# An antibody Fv against formate dehydrogenase subunit delta

An arginine, the second of an adjacent pair at the end of a helix, lay at the centre of the site on formate dehydrogenase subunit delta from *Pseudonocardia*. Tyrosines, acidic residues and further arginines surrounded it. All structures and binding outcomes described here were computed, not measured.

Target sequence: MKREESSIPTNVRMANDLAPYVRHFPAAVAHVELAEYLRRYWDSRMRLALFAQIDADQSGSDPLVLAAVALLRGQGTSLPDGP

Starting Fv: VH: QVQLVQSGAEVKKPGSSVKVSCKASGGTSSVDVDGWVRQAPGQGLEWVGSVILLRGKTNYARKFQGRVTITADKSSNIAYMELTSLRFEDTAVYYCAREQSRIYDVSDKIVYERNVVWGQGTTVTVSS VL: QSALTQPPSASGSPGQSVTISCTGTYNDIEDSDDVSWYQQHAGKVPKLMIFEVNQRPSGVPDRFSGSKSGNTASLTVSGLQAEDEADYYCSSATENRTRHVFGGGTKLTVL

Predicted starting complex, target first:
């Protein structure tokens, strides 16, 4: 059962709302573009809050958001072939 | 490397409008931002506003809110700044600046780089 | 009047260190994680020297460093060289990086 959007934590919801803007890029690039956006236009407190919300529960997060966050946190992920 | 070329100098009367163009050539990312900064003669830098290319999101300095419109045409790679109701104190050099942010993997390390490329400036003179 | 306060001038001899201050409000400096410094030689366009308080873009020598304490950001130029003579501007991406404000600028003279 898909989680209701109103129960999704705020920073996760805001990040999910950005995913459509990058979905037209090739799959290998889309998450990089989203990561670059979050890194530039979200301050460090906003990004840390997003990370904490994802760590608590990943189920409400768009796959592109999860991939972008992995890239931002430097979790050993090479640029993927796709989401 | 991106390069920015701005339109030529303008002489305008008080109460009129000016529209300055900024054409980018070279690599562009959708997360780049086109910013506009002005510098009055003998004075410092002053931020006018910006547009984020990905979303078309604009932000304007409060003193220019209602008088400035910043746009970007992705198909031609030209950005514009239009300033209306010109006053003598709007006399300045107007710069466009492209801010670039990039993330890439170097030897198992994630690197964030930021660079700013500036246009040559456009002199706008407001006189009667 | 500029939103950020800088001294109008600073000076140093070759090889010395000079620090330029940039003071603002809580919202503009202390609460901001993105304070930048720009160098502008006479008649030239500005160049980004520091971003996010203390980060250098590629190609900026490490003798340029940035810091922040409370409502004051600082640019330090060590090993001062003649080509460092320029105007220096601080800037902050304020209001959660949605707006920008500049300092009034500091003319650095190399004696």
């Amino acid at each position: 059962m898909k989680r209701e959007e109103s129960s999704i934590p705020t920073n996760v919801r805001m990040a999910n709302d950005l995913a459509p803007y990058v979905r037209h890029f090739p799959a290998a690039v889309a998450h990089v573009e989203l990561a670059e956006y979050l890194r530039r236009y979200w301050d460090s407190r906003m990004r840390l809050a997003l990370f904490a919300q994802i760590d608590a529960d990943q189920s409400g997060s768009d796959p592109l958001v999860l991939a972008a966050v992995a890239l931002l946190r430097g979790q050993g992920t090479s640029l993927p072939d796709g989401p | 490397q991106v390069q920015l070329v701005q339109s030529g100098a303008e002489v305008k009367k008080p109460g009129s409008s000016v529209k300055v163009s900024c054409k980018a050539s070279g690599g562009t990312s959708s997360v780049d931002v086109d910013g506009w900064v002005r510098q009055a003669p003998g004075q410092g830098l002053e931020w006018v506003g910006s547009v984020i290319l990905l979303r078309g999101k604009t932000n304007y300095a409060r003193k220019f809110q209602g008088r400035v419109t910043i746009t970007a045409d992705k198909s031609s790679n030209i950005a514009y700044m239009e300033l209306t109701s010109l006053r003598f104190e709007d006399t300045a050099v107007y710069y466009c600046a492209r801010e670039q942010s990039r993330i890439y993997d170097v030897s198992d390390k994630i690197v964030y780089e930021r660079n700013v490329v500036w246009g040559q400036g456009t002199t706008v003179t407001v006189s009667s | 009047q500029s939103a950020l306060t800088q001294p109008p001038s600073a000076s140093g001899s070759p090889g010395q260190s000079v620090t330029i201050s940039c003071t603002g409000t809580y919202n503009d400096i202390e609460d901001s994680d993105d304070v930048s410094w720009y160098q502008q030689h006479a008649g030239k366009v500005p160049k980004l020297m520091i971003f996010e308080v203390n980060q250098r873009p590629s190609g900026v020598p490490d003798r340029f460093s940035g810091s922040k304490s409370g409502n004051t950001a600082s640019l330090t130029v060590s090993g001062l060289q003649a080509e460092d003579e320029a105007d220096y501007y601080c800037s902050s991406a304020t209001e959660n990086r949605t707006r920008h404000v500049f300092g009034g600028g500091t003319k650095l003279t190399v004696l």

The prefixes H: and L: mark the binder's heavy and light chains, and unprefixed residues belong to the target. Numbering runs sequentially along each chain. Each variant was built on, and compared with, the best design so far, called the template.

## The tyrosine patch and the arginine pair

Checked in silico, H:Leu54→Glu + H:Ile110→Ser + L:Asp34→Ile looked like a large downgrade. In the template, H:Leu54 of CDR-H2 lay against Tyr21 and Tyr37, H:Ile110 of CDR-H3 met Leu71 and Gly74, and L:Asp34 grazed Arg40. The variant could not be placed reliably on the target. Making two hydrophobic contacts polar was a plausible cause.

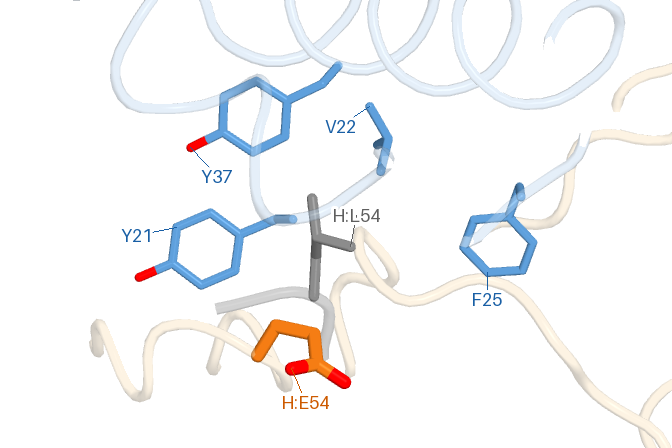
H:Leu54→Glu beside Tyr21, Val22, Phe25 and Tyr37, with the old side chain gray, the new one orange and target residues blue. Throughout, dashed lines are the polar contacts of just the one model drawn; the discussion ignores those that don't recur across predictions.

Once H:Arg102→Asp + L:Arg97→Gln was introduced, the Fv became a far weaker binder in the model. Despite the positive charges nearby, L:Arg97 of CDR-L3 had hydrogen-bonded to the backbone of Arg39 and Arg40. The shorter glutamine kept only its contact with Asp43. Meanwhile, H:Asp102 put a negative charge near Glu36, probably adding repulsion.

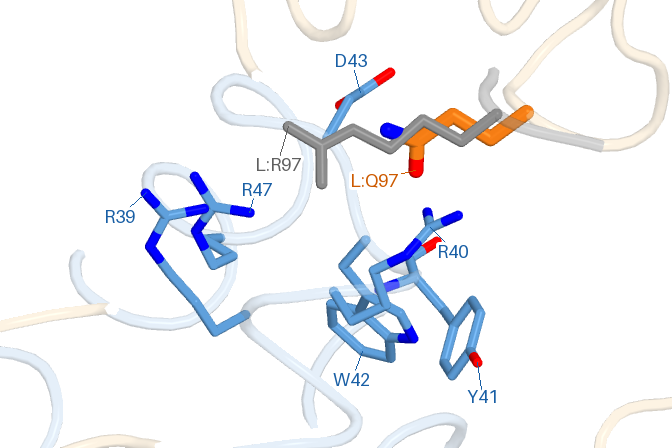
L:Arg97→Gln with Arg39, Arg40, Asp43 and Arg47.

The H:Tyr112→Phe + L:Arg97→Gly change seemed to hurt predicted binding. H:Phe112 rested on Arg39 as the tyrosine had, but L:Gly97 made no lasting contact, and a new salt bridge from L:Asp34 to Arg40 did not compensate. Both replacements of L:Arg97 had removed its backbone hydrogen bonds, suggesting that these outweighed the charge repulsion.

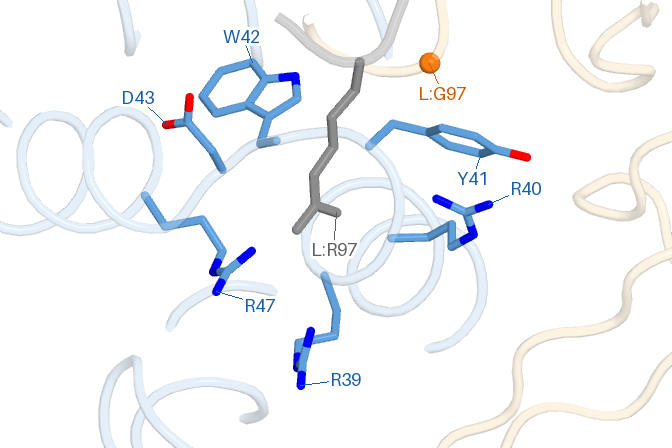
L:Arg97→Gly with Arg39, Arg40, Asp43 and Arg47.

After H:Arg55→Asn + H:Arg102→Tyr, predicted affinity was higher. H:Asn55 gave up contact with Leu18 but still touched Tyr21 and hydrogen-bonded to Tyr37. H:Tyr102 reached Pro83, whereas the arginine had only brushed Glu36, and L:Asn96 gained a hydrogen bond to Asp43. Aromatic rings pack well on proline, and shedding two positive charges may have suited this arginine-rich site. This variant became the template.

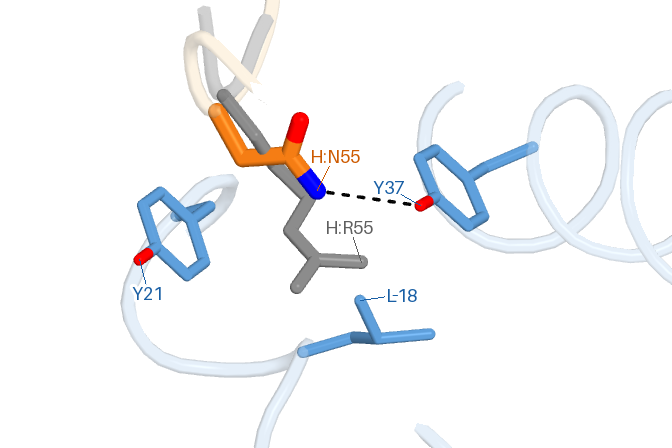
H:Arg55→Asn with Leu18, Tyr21 and Tyr37.

## The leucine patch and the Arg45 edge

With H:Ile103→Phe + H:Asp105→Tyr, both in CDR-H3, computed binding was essentially unaffected. The phenylalanine kept the isoleucine's contacts with Ala35, Glu36, Arg39 and Leu71, and added Leu72 and Leu79. H:Tyr105 stayed against Leu79 and gained hydrogen bonds to the backbone of Gly76, Pro80 and Gly82. The contacts did not explain why no gain followed, and the template was kept.

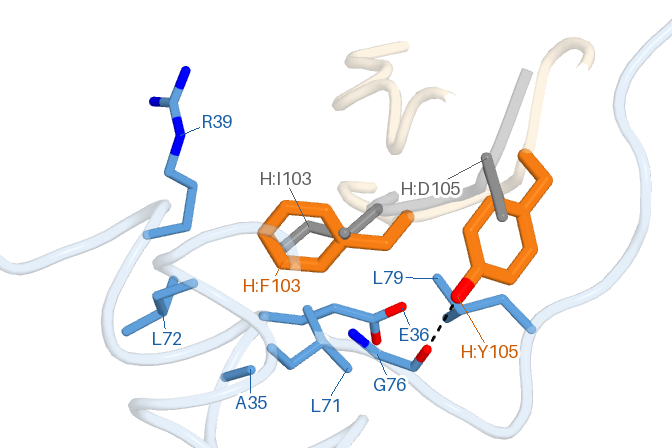
H:Ile103→Phe + H:Asp105→Tyr with Glu36, Arg39, Leu71, Leu72, Gly76 and Leu79.

The modelled grip of the H:Arg114→Leu + L:Asp31→Tyr variant loosened sharply. H:Leu114 still touched Arg40, without the like charge. In CDR-L1, L:Tyr31 exchanged a salt bridge with Arg45 for packing and hydrogen bonds. The damage may have been indirect, since L:Asn96 lost its bond to Asp43 and L:Arg97 its bond to the Arg39 backbone.

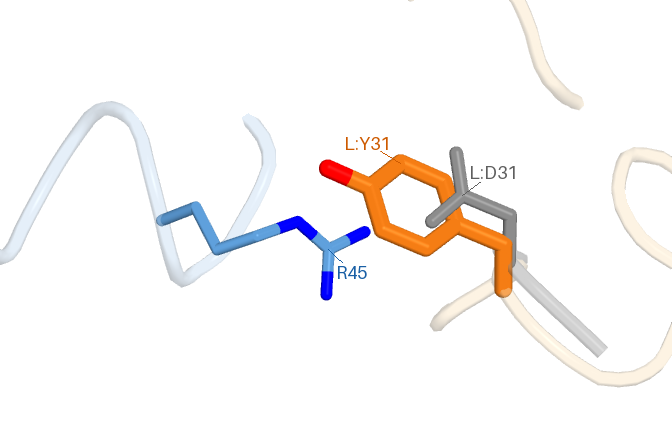
L:Asp31→Tyr with Arg45.

## CDR-H1 and the helical face

When modelled, H:Ser30→Thr + H:Leu54→His + H:Glu99→Asp appeared to be a major step down. H:Thr30 lost the serine's hydrogen bond to Glu33 and most of its contact with Phe25. The more polar H:His54 kept Tyr21 and Tyr37 but lost Val22. H:Asp99 preserved the salt bridge to Arg40, so the first two substitutions were the likelier causes.

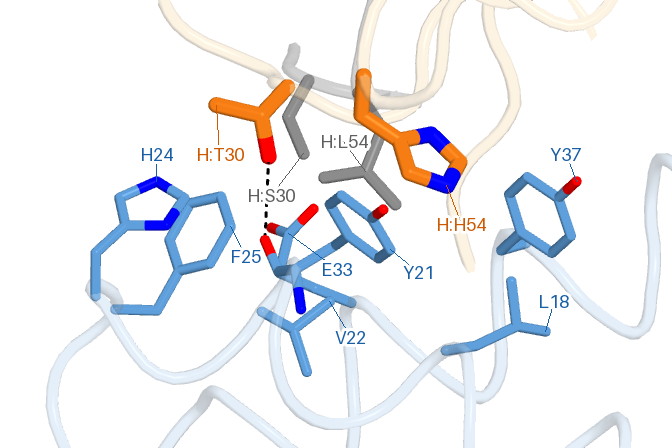
H:Leu54→His + H:Ser30→Thr with Tyr21, Val22, Phe25, Glu33 and Tyr37.

Introducing H:Val31→Thr + H:Arg114→Leu + L:Asp31→Tyr made the Fv a much weaker predicted binder. H:Thr31 hydrogen-bonded to Glu33, but the valine's backbone bond to Tyr41 disappeared. The other two substitutions made the same contacts as before, and L:Arg97 again lost its bond to Arg39, pointing to that pair as the shared problem.

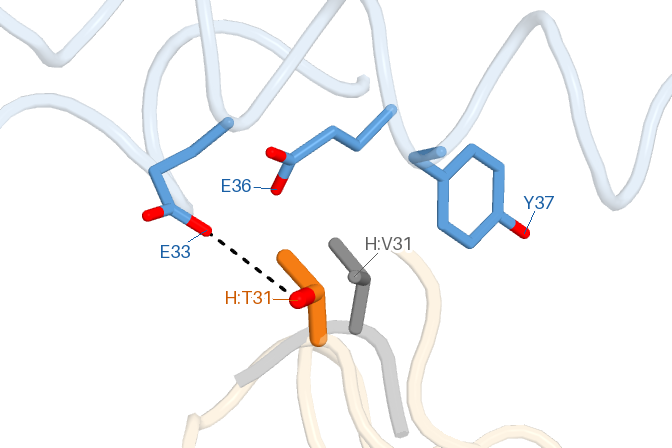
H:Val31→Thr with Glu33, Glu36 and Tyr37.

The H:Val33→Glu + H:Asn55→Pro + H:Ile103→Tyr change hurt badly in the calculation. No dependable bound arrangement emerged, so any explanation was tentative. Glutamate put a charge where valine had touched Tyr41, proline lacked the amide side chain suited to bonding Tyr37, and tyrosine brought a hydroxyl to the leucine patch.

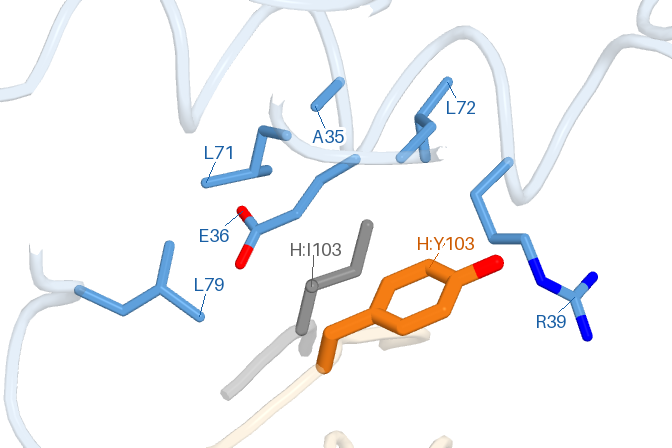
H:Ile103→Tyr, laid onto the template's pose, with Ala35, Glu36, Arg39, Leu71, Leu72 and Leu79.

After H:Ser29→His + H:Glu99→Trp + H:Ile103→Phe, the expected affinity rose. H:His29 only skimmed Phe25 and Glu33. H:Trp99 bonded to Arg40 through its backbone, while H:Asp34 took over the glutamate's salt bridge. H:Phe103 again extended to Leu72 and Leu79, although the hydrogen bonds from H:Val31 to Tyr41 and H:Asn55 to Tyr37 lapsed. Phenylalanine had earlier featured in a neutral variant, so it could not be credited alone. All three substitutions entered the template.

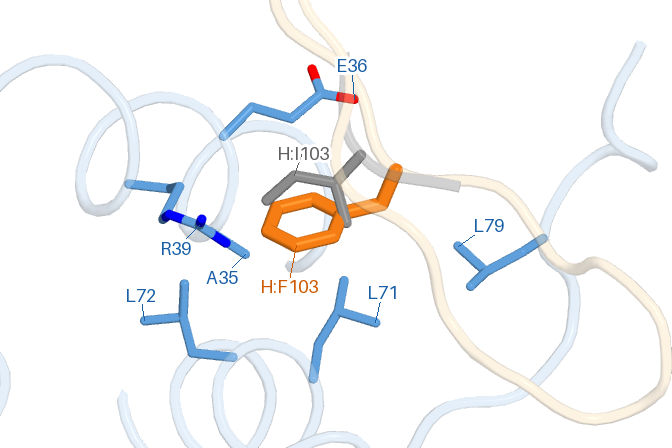
H:Ile103→Phe with Ala35, Glu36, Arg39, Leu71, Leu72 and Leu79.

## CDR-H3 and the target's tail

With H:Trp99→Tyr + H:Ile110→Val + H:Tyr112→Val, predicted binding suffered greatly. The Fv shifted on the target. H:Tyr99 touched Arg40 without the backbone bond, H:Val110 left Leu71, Gly74, Gln75 and Leu79 for Val32 and Ser78, and H:Val112 moved from Arg39 to Glu36. The smaller side chains probably no longer held the loop in place.

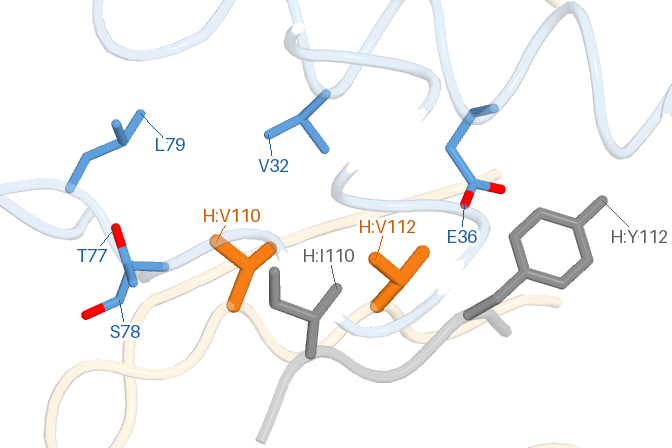
H:Ile110→Val + H:Tyr112→Val, with the template laid onto the new pose, near Val32, Glu36, Ser78 and Leu79.

The computed hold of the H:Phe103→Thr + H:Tyr104→Thr variant slackened severely. H:Phe103 had covered the leucine patch, and H:Tyr104 had lain along the tail from Asp81 to Pro83. Neither threonine kept a stable contact, the Fv moved, and H:Asp105 lost its backbone bonds to the tail. Threonine was probably too small and polar to replace these rings.

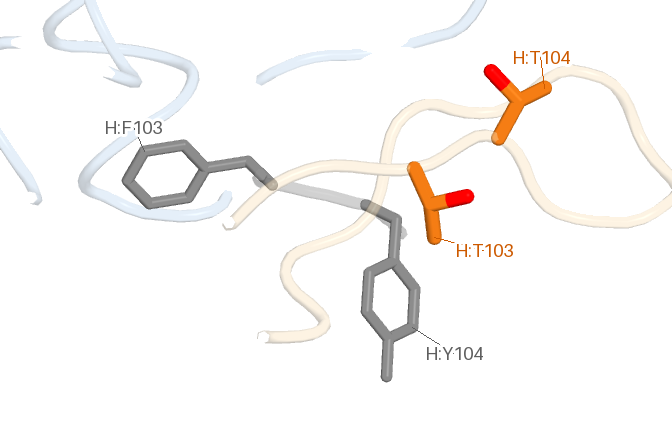
H:Phe103→Thr + H:Tyr104→Thr, with the template laid onto the new pose and no target residue near enough to draw.

## The Tyr41–Arg45 segment

Tested in silico, H:Asp34→Glu + H:Tyr104→Ile + L:Asp33→Arg looked like a steep downgrade. No trustworthy complex was obtained. The substitutions lengthened the salt-bridge partner of Arg40, removed the ring lying on the tail, and reversed the charge of L:Asp33, which had touched Asp43 and hydrogen-bonded to Ser44. An arginine so near Arg45 and Arg47 may have been repelled.

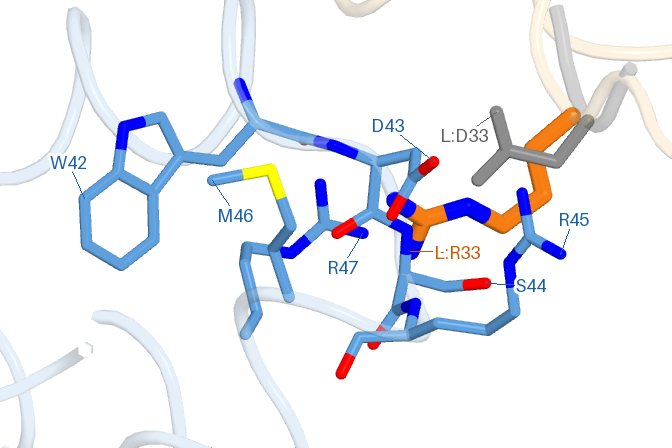
L:Asp33→Arg, laid onto the template's pose, with Asp43, Ser44, Arg45 and Arg47.

Once H:Asp105→Tyr + L:Asp31→Tyr was introduced, the Fv was predicted to bind neither more tightly nor more weakly. H:Tyr105 kept the backbone bonds to Pro80 and Gly82 and added Gly76 and Leu79. L:Tyr31 again packed and hydrogen-bonded against Arg45 in place of the salt bridge. Its tolerance here cast suspicion on H:Arg114→Leu in the earlier losses, though the template had since changed. Neither substitution was adopted.

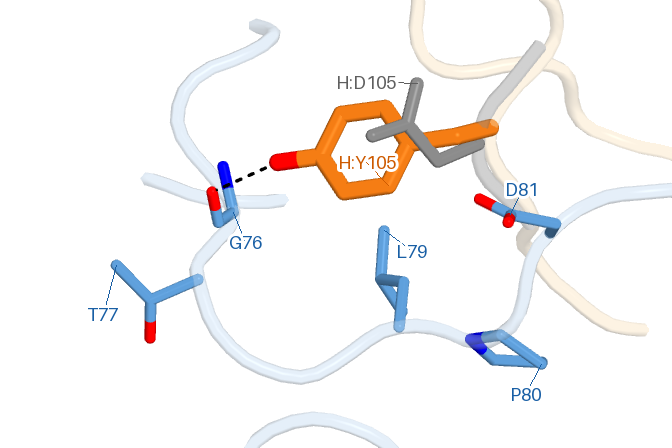
H:Asp105→Tyr with Gly76, Leu79 and Pro80.

The H:Val33→Asn + L:Asp31→Tyr change seemed to help predicted binding. H:Val33 had made no persistent contact in this template, whereas the asparagine amide hydrogen-bonded to Tyr41. L:Tyr31 engaged Arg45 as before. H:His29 gained bonds to Glu33 and Glu36, while H:Asp34 and H:Trp99 lost their links to Arg40. The preceding neutral result hinted that asparagine drove the gain, but it was never tested alone. Both substitutions were kept.

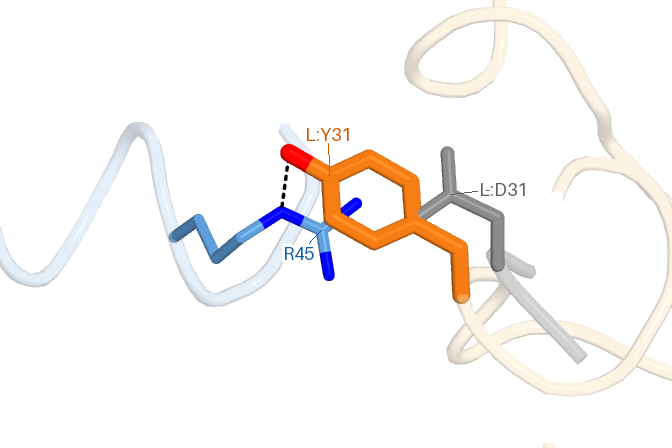
L:Asp31→Tyr with Arg45.

## What the target wants

That last variant was the best overall, with a confidently modelled interface and predicted binding far better than at the start. It had acquired H:His29, H:Asn33, H:Asn55, H:Trp99, H:Tyr102, H:Phe103 and L:Tyr31.

Final Fv: VH: QVQLVQSGAEVKKPGSSVKVSCKASGGTHSVDNDGWVRQAPGQGLEWVGSVILLNGKTNYARKFQGRVTITADKSSNIAYMELTSLRFEDTAVYYCARWQSYFYDVSDKIVYERNVVWGQGTTVTVSS VL: QSALTQPPSASGSPGQSVTISCTGTYNDIEYSDDVSWYQQHAGKVPKLMIFEVNQRPSGVPDRFSGSKSGNTASLTVSGLQAEDEADYYCSSATENRTRHVFGGGTKLTVL

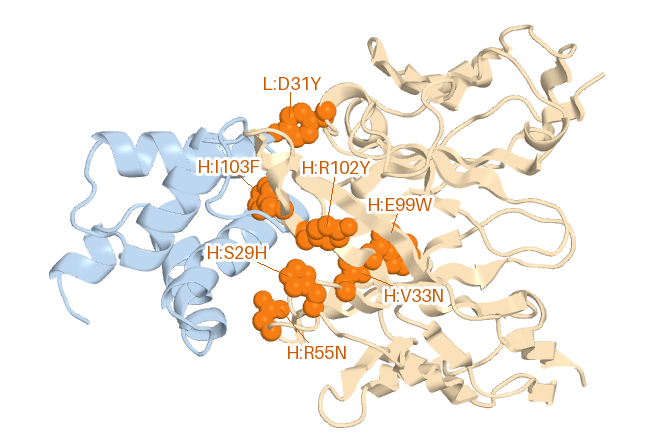
The final complex, with the target pale blue, the binder pale orange and side chains that differ from the start as orange spheres.

The predictions favored hydrophobic side chains on two patches: H:Ile52 and H:Leu54 around Tyr21, Val22, Tyr37 and Tyr41, and H:Phe103 and H:Ile110 around Leu71, Leu72 and Leu79. They favored aromatic rings at H:104 toward the tail, H:112 against Arg39 and L:31 against Arg45. Hydrogen-bonding groups suited the rest, with H:His29 at Glu33 and Glu36, H:Asn33 at Tyr41, H:Asn55 at Tyr37, L:Asp33 at Ser44 and L:Arg97 at the backbone of Arg39 and Arg40.

Because substitutions always came in groups, the warnings remained inferences. The predictions disfavored polar residues at H:54, smaller side chains at H:103, H:104, H:110 and H:112, a negative charge facing Glu36 and a positive one at L:33. They also argued against replacing L:Arg97 or H:Arg114 merely because each sat near a like charge.